The target was a PUA domain-containing protein from Candidatus Bathyarchaeota.

Target sequence: MIMKDLQKIRAVADYQFGKNTGTKMFPDTVRIVFSKNTGKIRHIFLEDQLLATMRPTTGLFVLTIAGAQRLTHEVIPLRLWVKLVDYAEPFVAKGRSAFAKHVIDADENIRPKDEVVILDSENNVLAVGKALLSGTEMKAFTRGIAVRVRRGVTEKS

Starting nanobody sequence: ELQLVESGGGLVQAGGSLTVSCAASGDTENIMKMGWSRQAPGKERELVAEITVTGKIKYADTVKGRFTISRDNAKNTLYLQMNSLKPEDTAMYYCAADEFDPNDLEIPHWGQGTQVTVSG

Predicted structure:
């Protein structure tokens, strides 16, 4: 693993998820997988777990459930989080999208298209996905989808 | 699609106990919470008790300590155990369910009701 590539993924994580995220999210023991066709960074593993994938179009990360779990465990203060009313949690954990009327709190720094982590009241990861509303909008709106869920924690593969 | 059928109502003396049941059938996979409401003659329908899919429970103040709501998820059946019954508890008891609505609509399903009459 080349130091320059580790510094790059850490810098992107700091930009996307907040300062000091990169070193906590991606220790020097991560394994970086590159695209065979472009040579660009593609996948980031810690041990045998895929944590994140770098999108070629944006250069930003999307998270696996394992990556989100590490982010929420290792990074303080956590950014880009969404919390739901408890009775919506089992449905979102199975991969259903999160409705604005069920959001009880959210990081107000969320912008549309951000990668976000949906949490329960104990900060366990329920899902990962793309914000469709800002953090303030999803707390205020009573209608519409707040987060388009890509993967829920109990979702079958 | 989702159907709710109440049963177990009847006549009971004041101070007595009664359990009413609500069997849910059809498309039950999206139920977020279920509950009991009641309507006495000439009165508005009022919430009695509700239970969420995660097990959180809420009671009306008028029934706290006397009524117990529970749900058997394997049988898709909601129960209301009513103890220390009073004539004021006389009402038609309705089961209701709220669904996780993919279209963001808030339309509860209601059953037909079961009559509870408390004498004495």
């Amino acid at each position: 693993m080349i130091m320059k590539d580790l510094q790059k993924i850490r810098a992107v994580a700091d930009y996307q998820f907040g300062k000091n995220t990169g070193t906590k999210m991606f220790p020097d023991t991560v394994r970086i997988v590159f695209s065979k066709n472009t040579g660009k960074i593609r996948h980031i593993f810690l041990e045998d777990q895929l944590l994140a994938t770098m999108r070629p179009t944006t250069g930003l990360f999307v998270l696996t459930i394992a990556g989100a779990q590490r982010l929420t465990h290792e990074v303080i203060p956590l950014r880009l989080w969404v919390k739901l009313v408890d009775y919506a949690e089992p449905f979102v954990a199975k991969g259903r999208s999160a409705f604005a009327k069920h959001v009880i709190d959210a990081d107000e720094n969320i912008r549309p298209k951000d990668e976000v982590v949906i949490l329960d009241s104990e900060n366990n990861v329920l899902a990962v996905g793309k914000a469709l509303l800002s953090g303030t909008e999803m707390k205020a709106f009573t209608r519409g989808i707040a987060v388009r869920v890509r993967r829920g924690v109990t979702e079958k593969s | 699609e989702l159907q709710l059928v109440e049963s177990g109502g009847g006549l009971v003396q004041a101070g007595g106990s009664l359990t009413v049941s609500c069997a849910a059938s059809g498309d039950t996979e999206n139920i977020m919470k279920m509950g009991w409401s009641r309507q006495a003659p000439g009165k508005e329908r009022e919430l009695v008790a509700e239970i969420t899919v995660t097990g959180k429970i809420k009671y009306a103040d008028t029934v706290k300590g006397r009524f117990t709501i529970s749900r058997d998820n394997a049988k898709n059946t909601l129960y209301l155990q009513m103890n220390s019954l009073k004539p004021e508890d006389t009402a038609m008891y309705y089961c209701a369910a709220d669904e996780f609505d993919p279209n963001d609509l808030e339309i509860p399903h209601w059953g037909q009701g079961t009559q509870v009459t408390v004498s004495g």

Every structure and binding outcome described here was predicted by computation, and none was measured.

The first trial, L105R in the nanobody's CDR3, strengthened predicted binding to the target. The leucine had only grazed target K101, and the arginine did no more, so the contacts did not explain the gain. A charged side chain may simply have suited a position with so little to pack against better than a hydrophobic one did. The variant became the baseline, the best design so far and the one on which the next swaps were made.

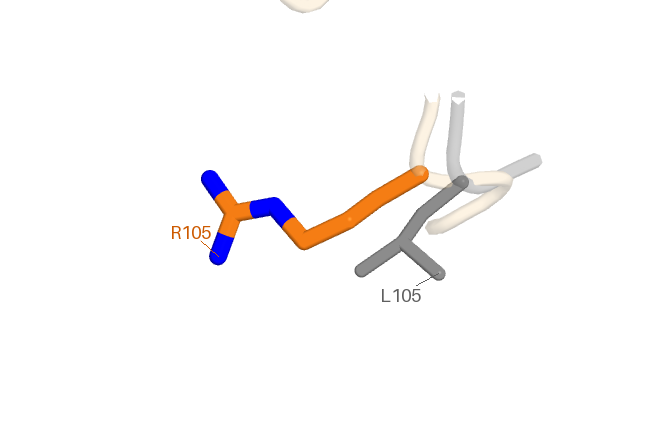
The L105R swap, with the old side chain in gray and the new one in orange; target residues, blue in these close-ups, are too distant to appear here. Here and below, any dashes link polar atoms that lie close in one sampled model; a bond that most other predictions lack is treated as absent in the text.

Set against that baseline, the N30M/D101I/D104F variant was predicted to bind more weakly. In CDR1, N30 had hydrogen-bonded to target R96, whereas methionine lay against target F91 and R96. In CDR3, D101I lost a marginal contact with target F99. Binder D104 had been much busier, resting on target F99, pairing with K101 and making backbone-mediated hydrogen bonds with R143 and G144, and phenylalanine kept no stable contact in its place. New packing of binder F100 on target A88 and binder P102 on target F99 evidently did not compensate. The lost polar bonds were a likely cause, though three simultaneous swaps left the blame unassigned.

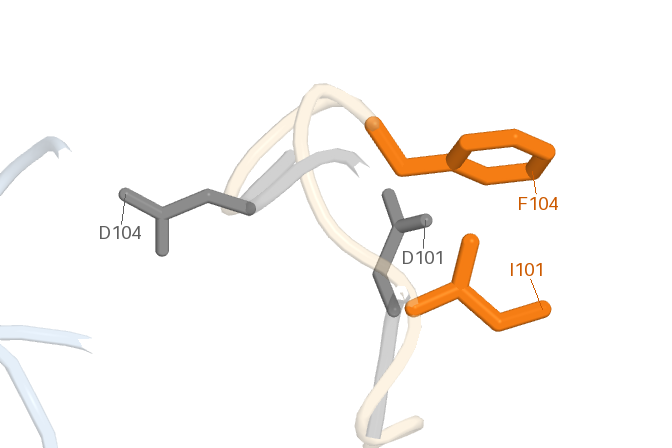
The D104F and D101I swaps, with the old binder superposed on the new pose and no target residue near enough to draw.

When T54Y went into CDR2, predicted affinity fell sharply. The threonine had hydrogen-bonded to target D86 while sitting against P90. Tyrosine still touched both, but the hydrogen bond was gone. Both side chains carry a hydroxyl, but tyrosine holds it much farther from the backbone, probably too far for a carboxylate that threonine reached comfortably.

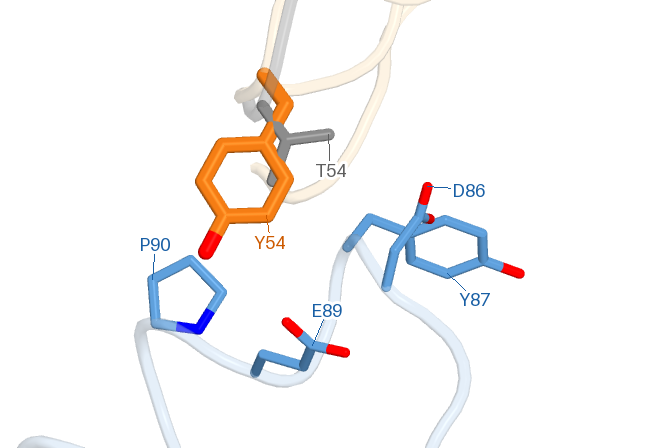
The T54Y swap beside target D86, Y87, E89 and P90.

Going by the predictions, N30D appeared to compromise binding. The asparagine's hydrogen bond to target R96 became a salt bridge, which on paper looked like an improvement, so the contacts alone did not account for the result. One possibility was that the ion pair failed to repay the cost of stripping water from a carboxylate. The baseline kept N30.

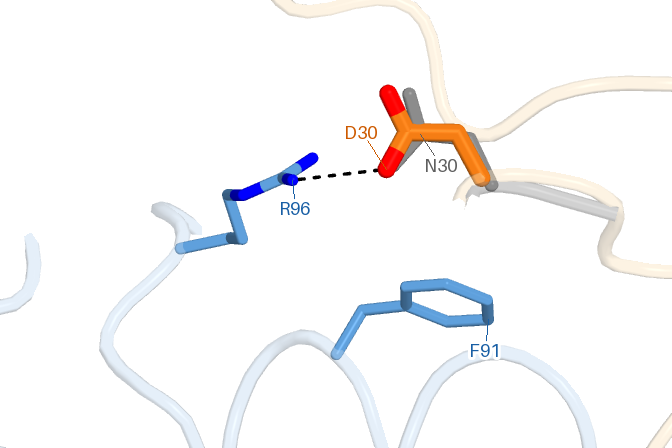
The N30D swap beside target F91 and R96.

The next trial evaluated M32Y in CDR1, and the computed verdict was strongly unfavorable. The methionine had nestled against three rings on the target, Y87, F91 and H102. With tyrosine there, the nanobody could not be placed reliably, leaving no new contacts to interpret. A flexible thioether can mold itself to an aromatic cluster, and a broad, rigid ring presumably could not fit the same space.

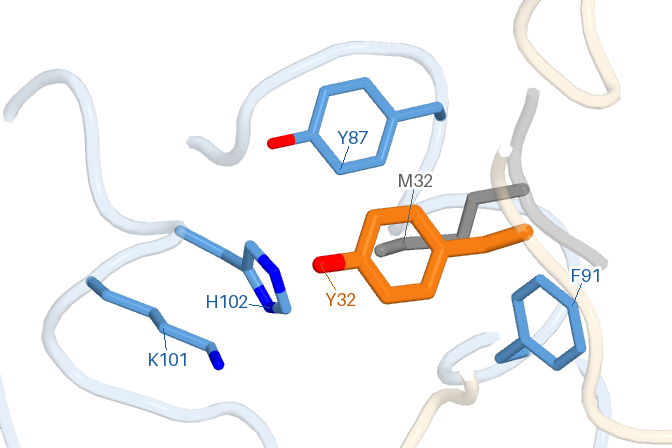
The M32Y swap with target Y87, F91, K101 and H102.

E29S, also in CDR1, left predicted binding essentially unchanged. Glutamate and serine each just brushed target F91, which suggested that neither the charge nor the length of this side chain mattered much. The swap was not carried forward.

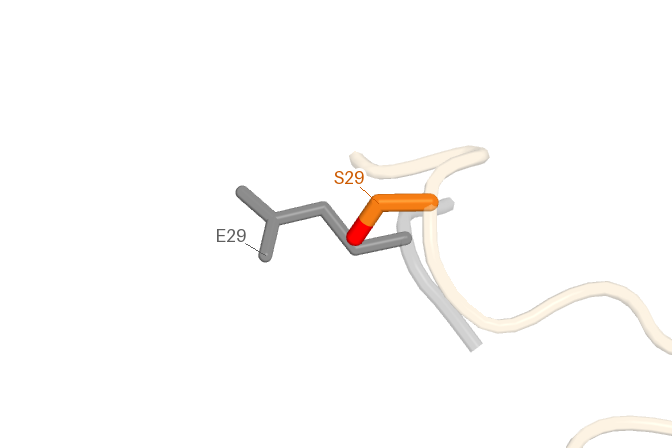
The E29S swap, with no target residue close enough to be shown.

Compared with the baseline, the CDR3 variant E106D was predicted to bind more tightly. The glutamate had formed a salt bridge with target K101 in the starting model, but in the baseline it only skimmed that lysine, as did the aspartate that replaced it. The contacts therefore gave no clear reason for the gain. A shorter side chain might have kept its negative charge near the lysine with less conformational freedom to lose. E106D joined L105R in the baseline.

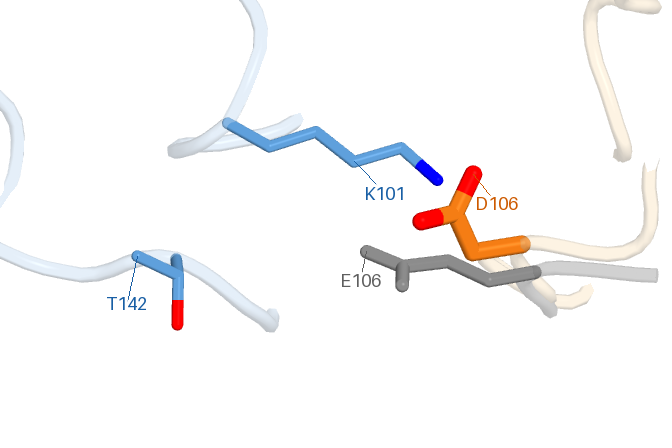
The E106D swap beside target K101 and T142.

With D104G in the binder, modelled affinity dropped. This CDR3 aspartate had leaned on target F99, formed a salt bridge with K101 and hydrogen-bonded to the backbone of G144. Glycine, having no side chain, made no lasting contact and may also have loosened the loop. Because this swap came alone, it pointed to D104 in a way that the earlier triple could not.

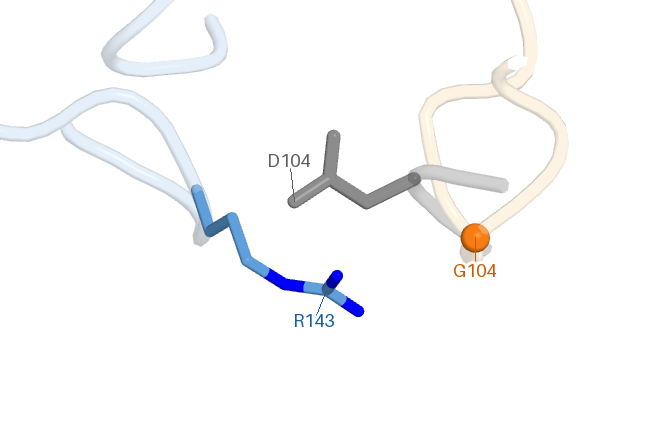
The D104G swap near target R143, with the old binder superposed on the new pose.

N30D came up again, now on the baseline carrying D106, and again appeared to impair binding in the models. As before, a salt bridge to target R96 replaced the hydrogen bond. The same result in two backgrounds supported a preference for the neutral amide here, even with a positive charge next door.

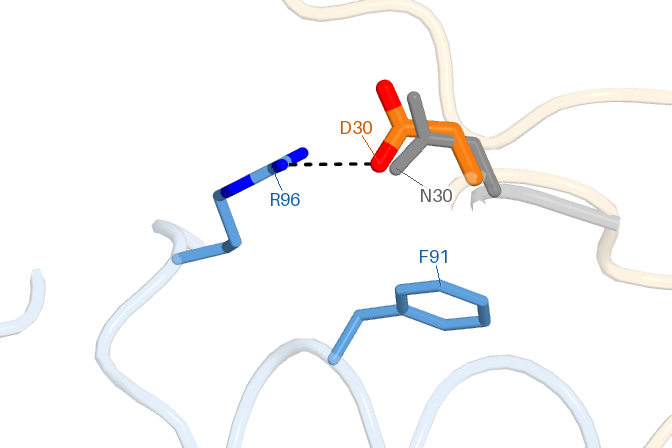
The N30D swap in the newer background, with target F91 and R96.

For D104W, the predicted effect on binding was heavily unfavorable. The tryptophan did reach the target, lying against F99, G144 and I145, but it gave up the aspartate's salt bridge to target K101 and its hydrogen bond to the G144 backbone. Added bulk seemed a poor substitute for a small carboxylate that could satisfy both a lysine and a backbone amide. D104 stayed.

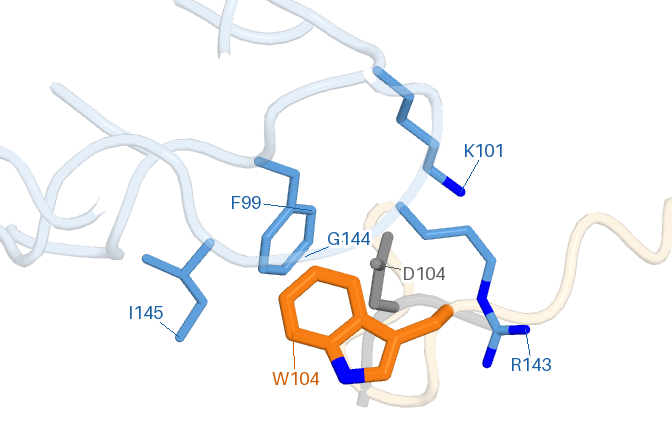
The D104W swap among target F99, K101, R143, G144 and I145.

K33R/K56L/F100W, one swap in each CDR, strengthened predicted binding. Arginine at binder position 33 rested on target Y87 as the lysine had, and leucine at 56 likewise preserved the packing against target D86. At binder position 100, tryptophan retained the phenylalanine's contacts with target F91, R96 and F99 but not the one with H102. Elsewhere, binder T52 picked up packing against target D86. The larger indole may have covered its patch more fully, or the flat guanidinium may have suited the tyrosine ring, but this trial could not separate the contributions. All three swaps entered the baseline.

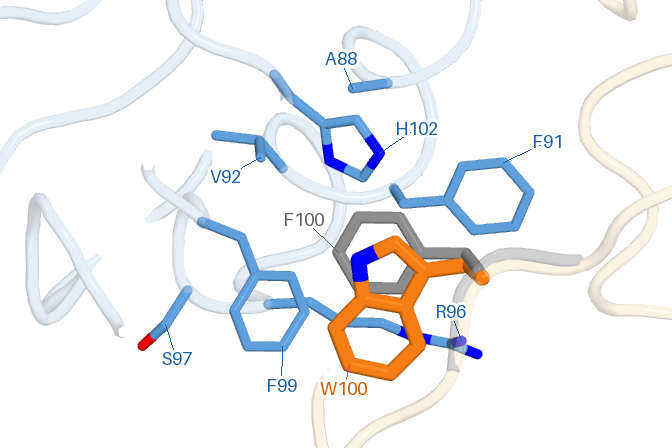
The F100W swap among target A88, F91, V92, R96, S97, F99 and H102.

The reversion L56K and the baseline were predicted to bind about equally well. Either side chain lay against target D86, and the restored lysine made no salt bridge to it in this model. That suggested the preceding gain had come from K33R, F100W or the two together, with position 56 contributing little. The baseline retained leucine.

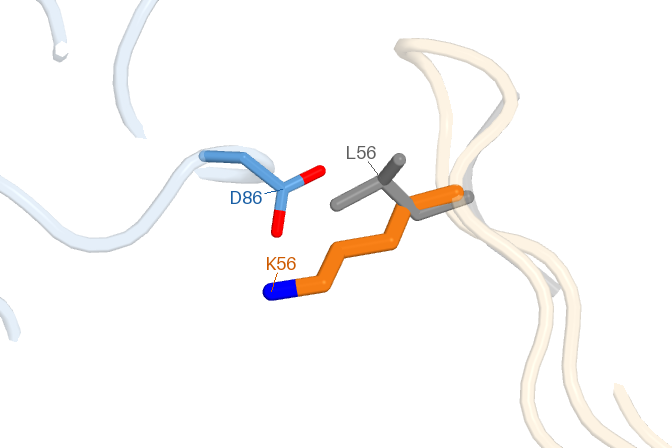
The L56K swap beside target D86.

When R33V/P102L/D104E was introduced, expected affinity fell steeply. In the baseline, binder R33 had lain against target Y87, binder P102 had lightly touched target F99, and binder D104 had held its usual partners, target F99, K101 and G144. The variant gave no trustworthy binding geometry. Valine may have been too short to reach the tyrosine, losing proline may have relaxed CDR3, and glutamate may have overshot the aspartate's partners, but none of these ideas was tested alone.

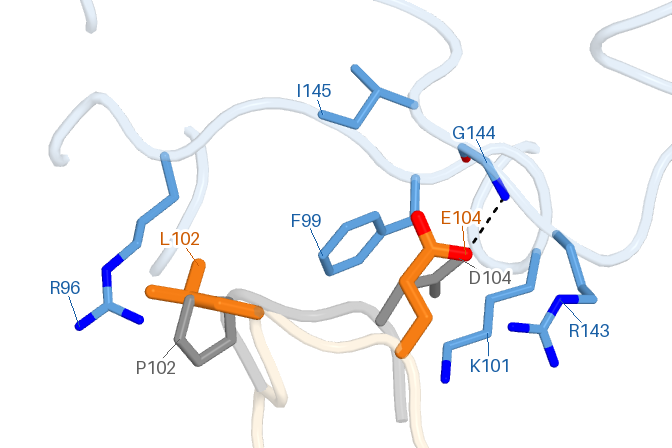
The D104E and P102L swaps with target R96, F99, K101, R143, G144 and I145.

By the same calculations, R33M/P102Y/D106Y appeared to compromise binding severely. It replaced the same arginine and proline, along with binder D106, which in this baseline formed a salt bridge with target K101. Once more the nanobody's placement was too uncertain to read contacts from. Losing the ion pair was a plausible cause, but since both of these triples altered binder positions 33 and 102, the damage could equally have arisen there. Neither set was kept.

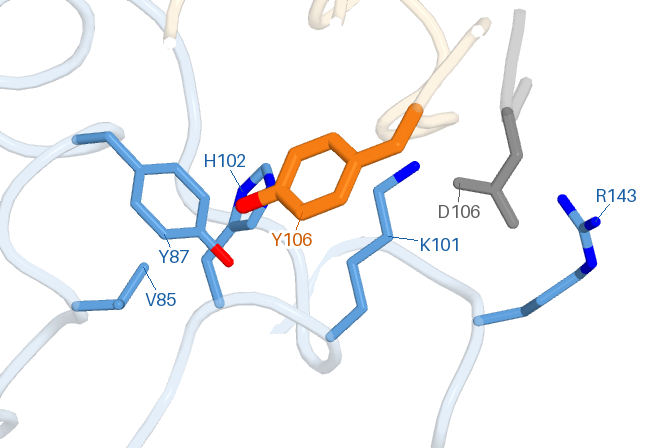
The D106Y swap with target V85, Y87, K101, H102 and R143, the variant superposed on the earlier design's pose.

M32Y was evaluated again on the updated baseline, and the prediction was once more strongly unfavorable. This time there was an interpretable pose. The tyrosine touched target Y87 and F91 but lacked the methionine's contact with H102. Binder W100 gained packing against target A88, V92 and H102, while binder R33 came away from target Y87 and binder T52 lost both its hydrogen bond and its packing with target D86. The ring seemed to have shifted the interface, bringing W100 closer at the expense of contacts in CDR1 and CDR2.

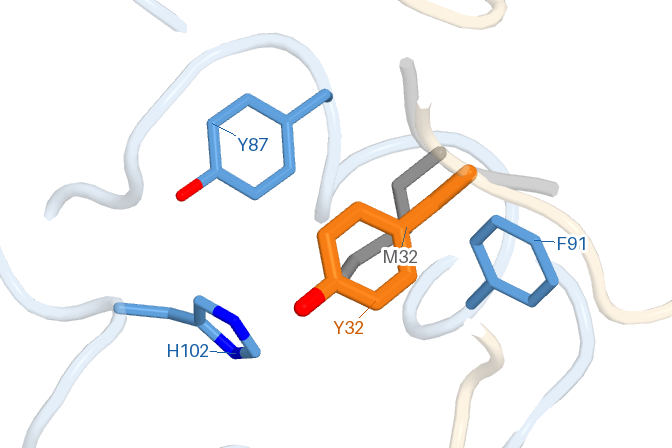
The M32Y swap in the updated background, with target Y87, F91 and H102.

The charge reversal R105E weakened predicted binding. In this baseline, binder R105 made a hydrogen bond through its backbone to target K101, whereas glutamate had only glancing contacts with target K101 and R143. An acid might have seemed a good match for those two basic residues, but it paired with neither. Placed between binder D104 and D106, it made three consecutive negative charges, which may have disturbed the loop. An arginine that offset its acidic neighbors would also fit the earlier advantage over leucine, although that remained an inference. R105 was retained.

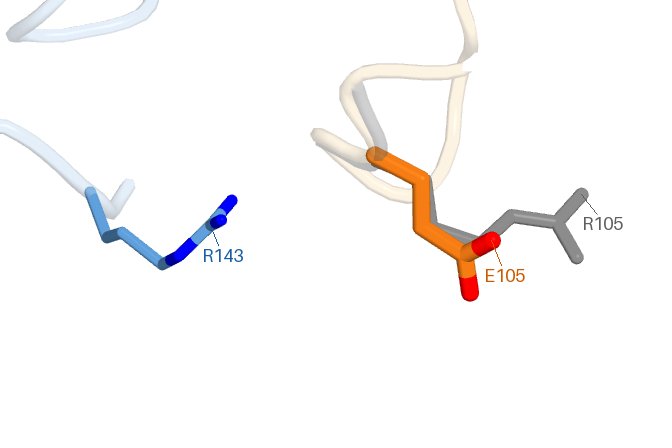
The R105E swap near target R143.

The best design overall was thus K33R/K56L/F100W/L105R/E106D, which had a confidently modelled interface and was predicted to bind far better than the starting nanobody.

Final sequence: ELQLVESGGGLVQAGGSLTVSCAASGDTENIMRMGWSRQAPGKERELVAEITVTGLIKYADTVKGRFTISRDNAKNTLYLQMNSLKPEDTAMYYCAADEWDPNDRDIPHWGQGTQVTVSG

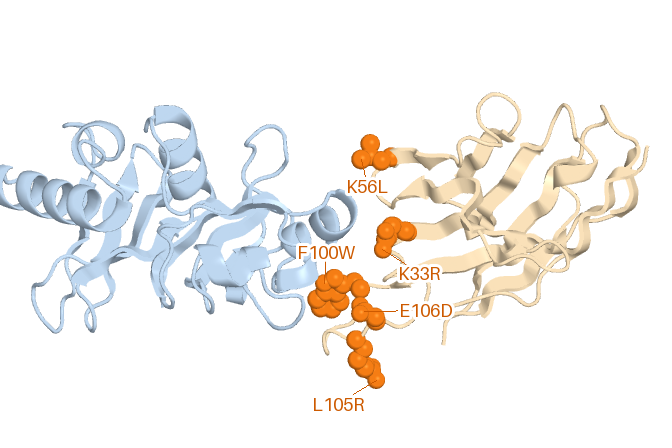
The whole final complex, with the target in pale blue, the binder in pale orange and the side chains that differ from the start as orange spheres.

Taken together, the predictions favored a binder that covered the target's aromatic residues and surrounded that packing with short, well-placed polar groups. Binder position 32 did best with flexible methionine against target Y87, F91 and H102. Beside it, tryptophan at 100 lay against target F91, R96 and F99, and arginine at 33 against target Y87, though those two were only ever introduced together. In CDR2, the small hydroxyl side chains of T52 and T54 hydrogen-bonded to target D86, while V53 supplied packing against target Y87 and P90. At binder position 30, neutral asparagine was the preferred partner for target R96.

Around target K101, the models favored an aspartate, arginine, aspartate stretch at binder positions 104 to 106, with both acids pairing with the lysine and D104 also reaching the backbone of target G144. Binder positions 29 and 56 tolerated the alternatives tried. The predictions argued against large aromatic rings at binder positions 32, 54 and 104, against removing the side chain at 104, and against acids at 30 or 105, however inviting the nearby positive charge looked. They also advised caution with binder R33 and P102, which were replaced only in combinations that fared very poorly.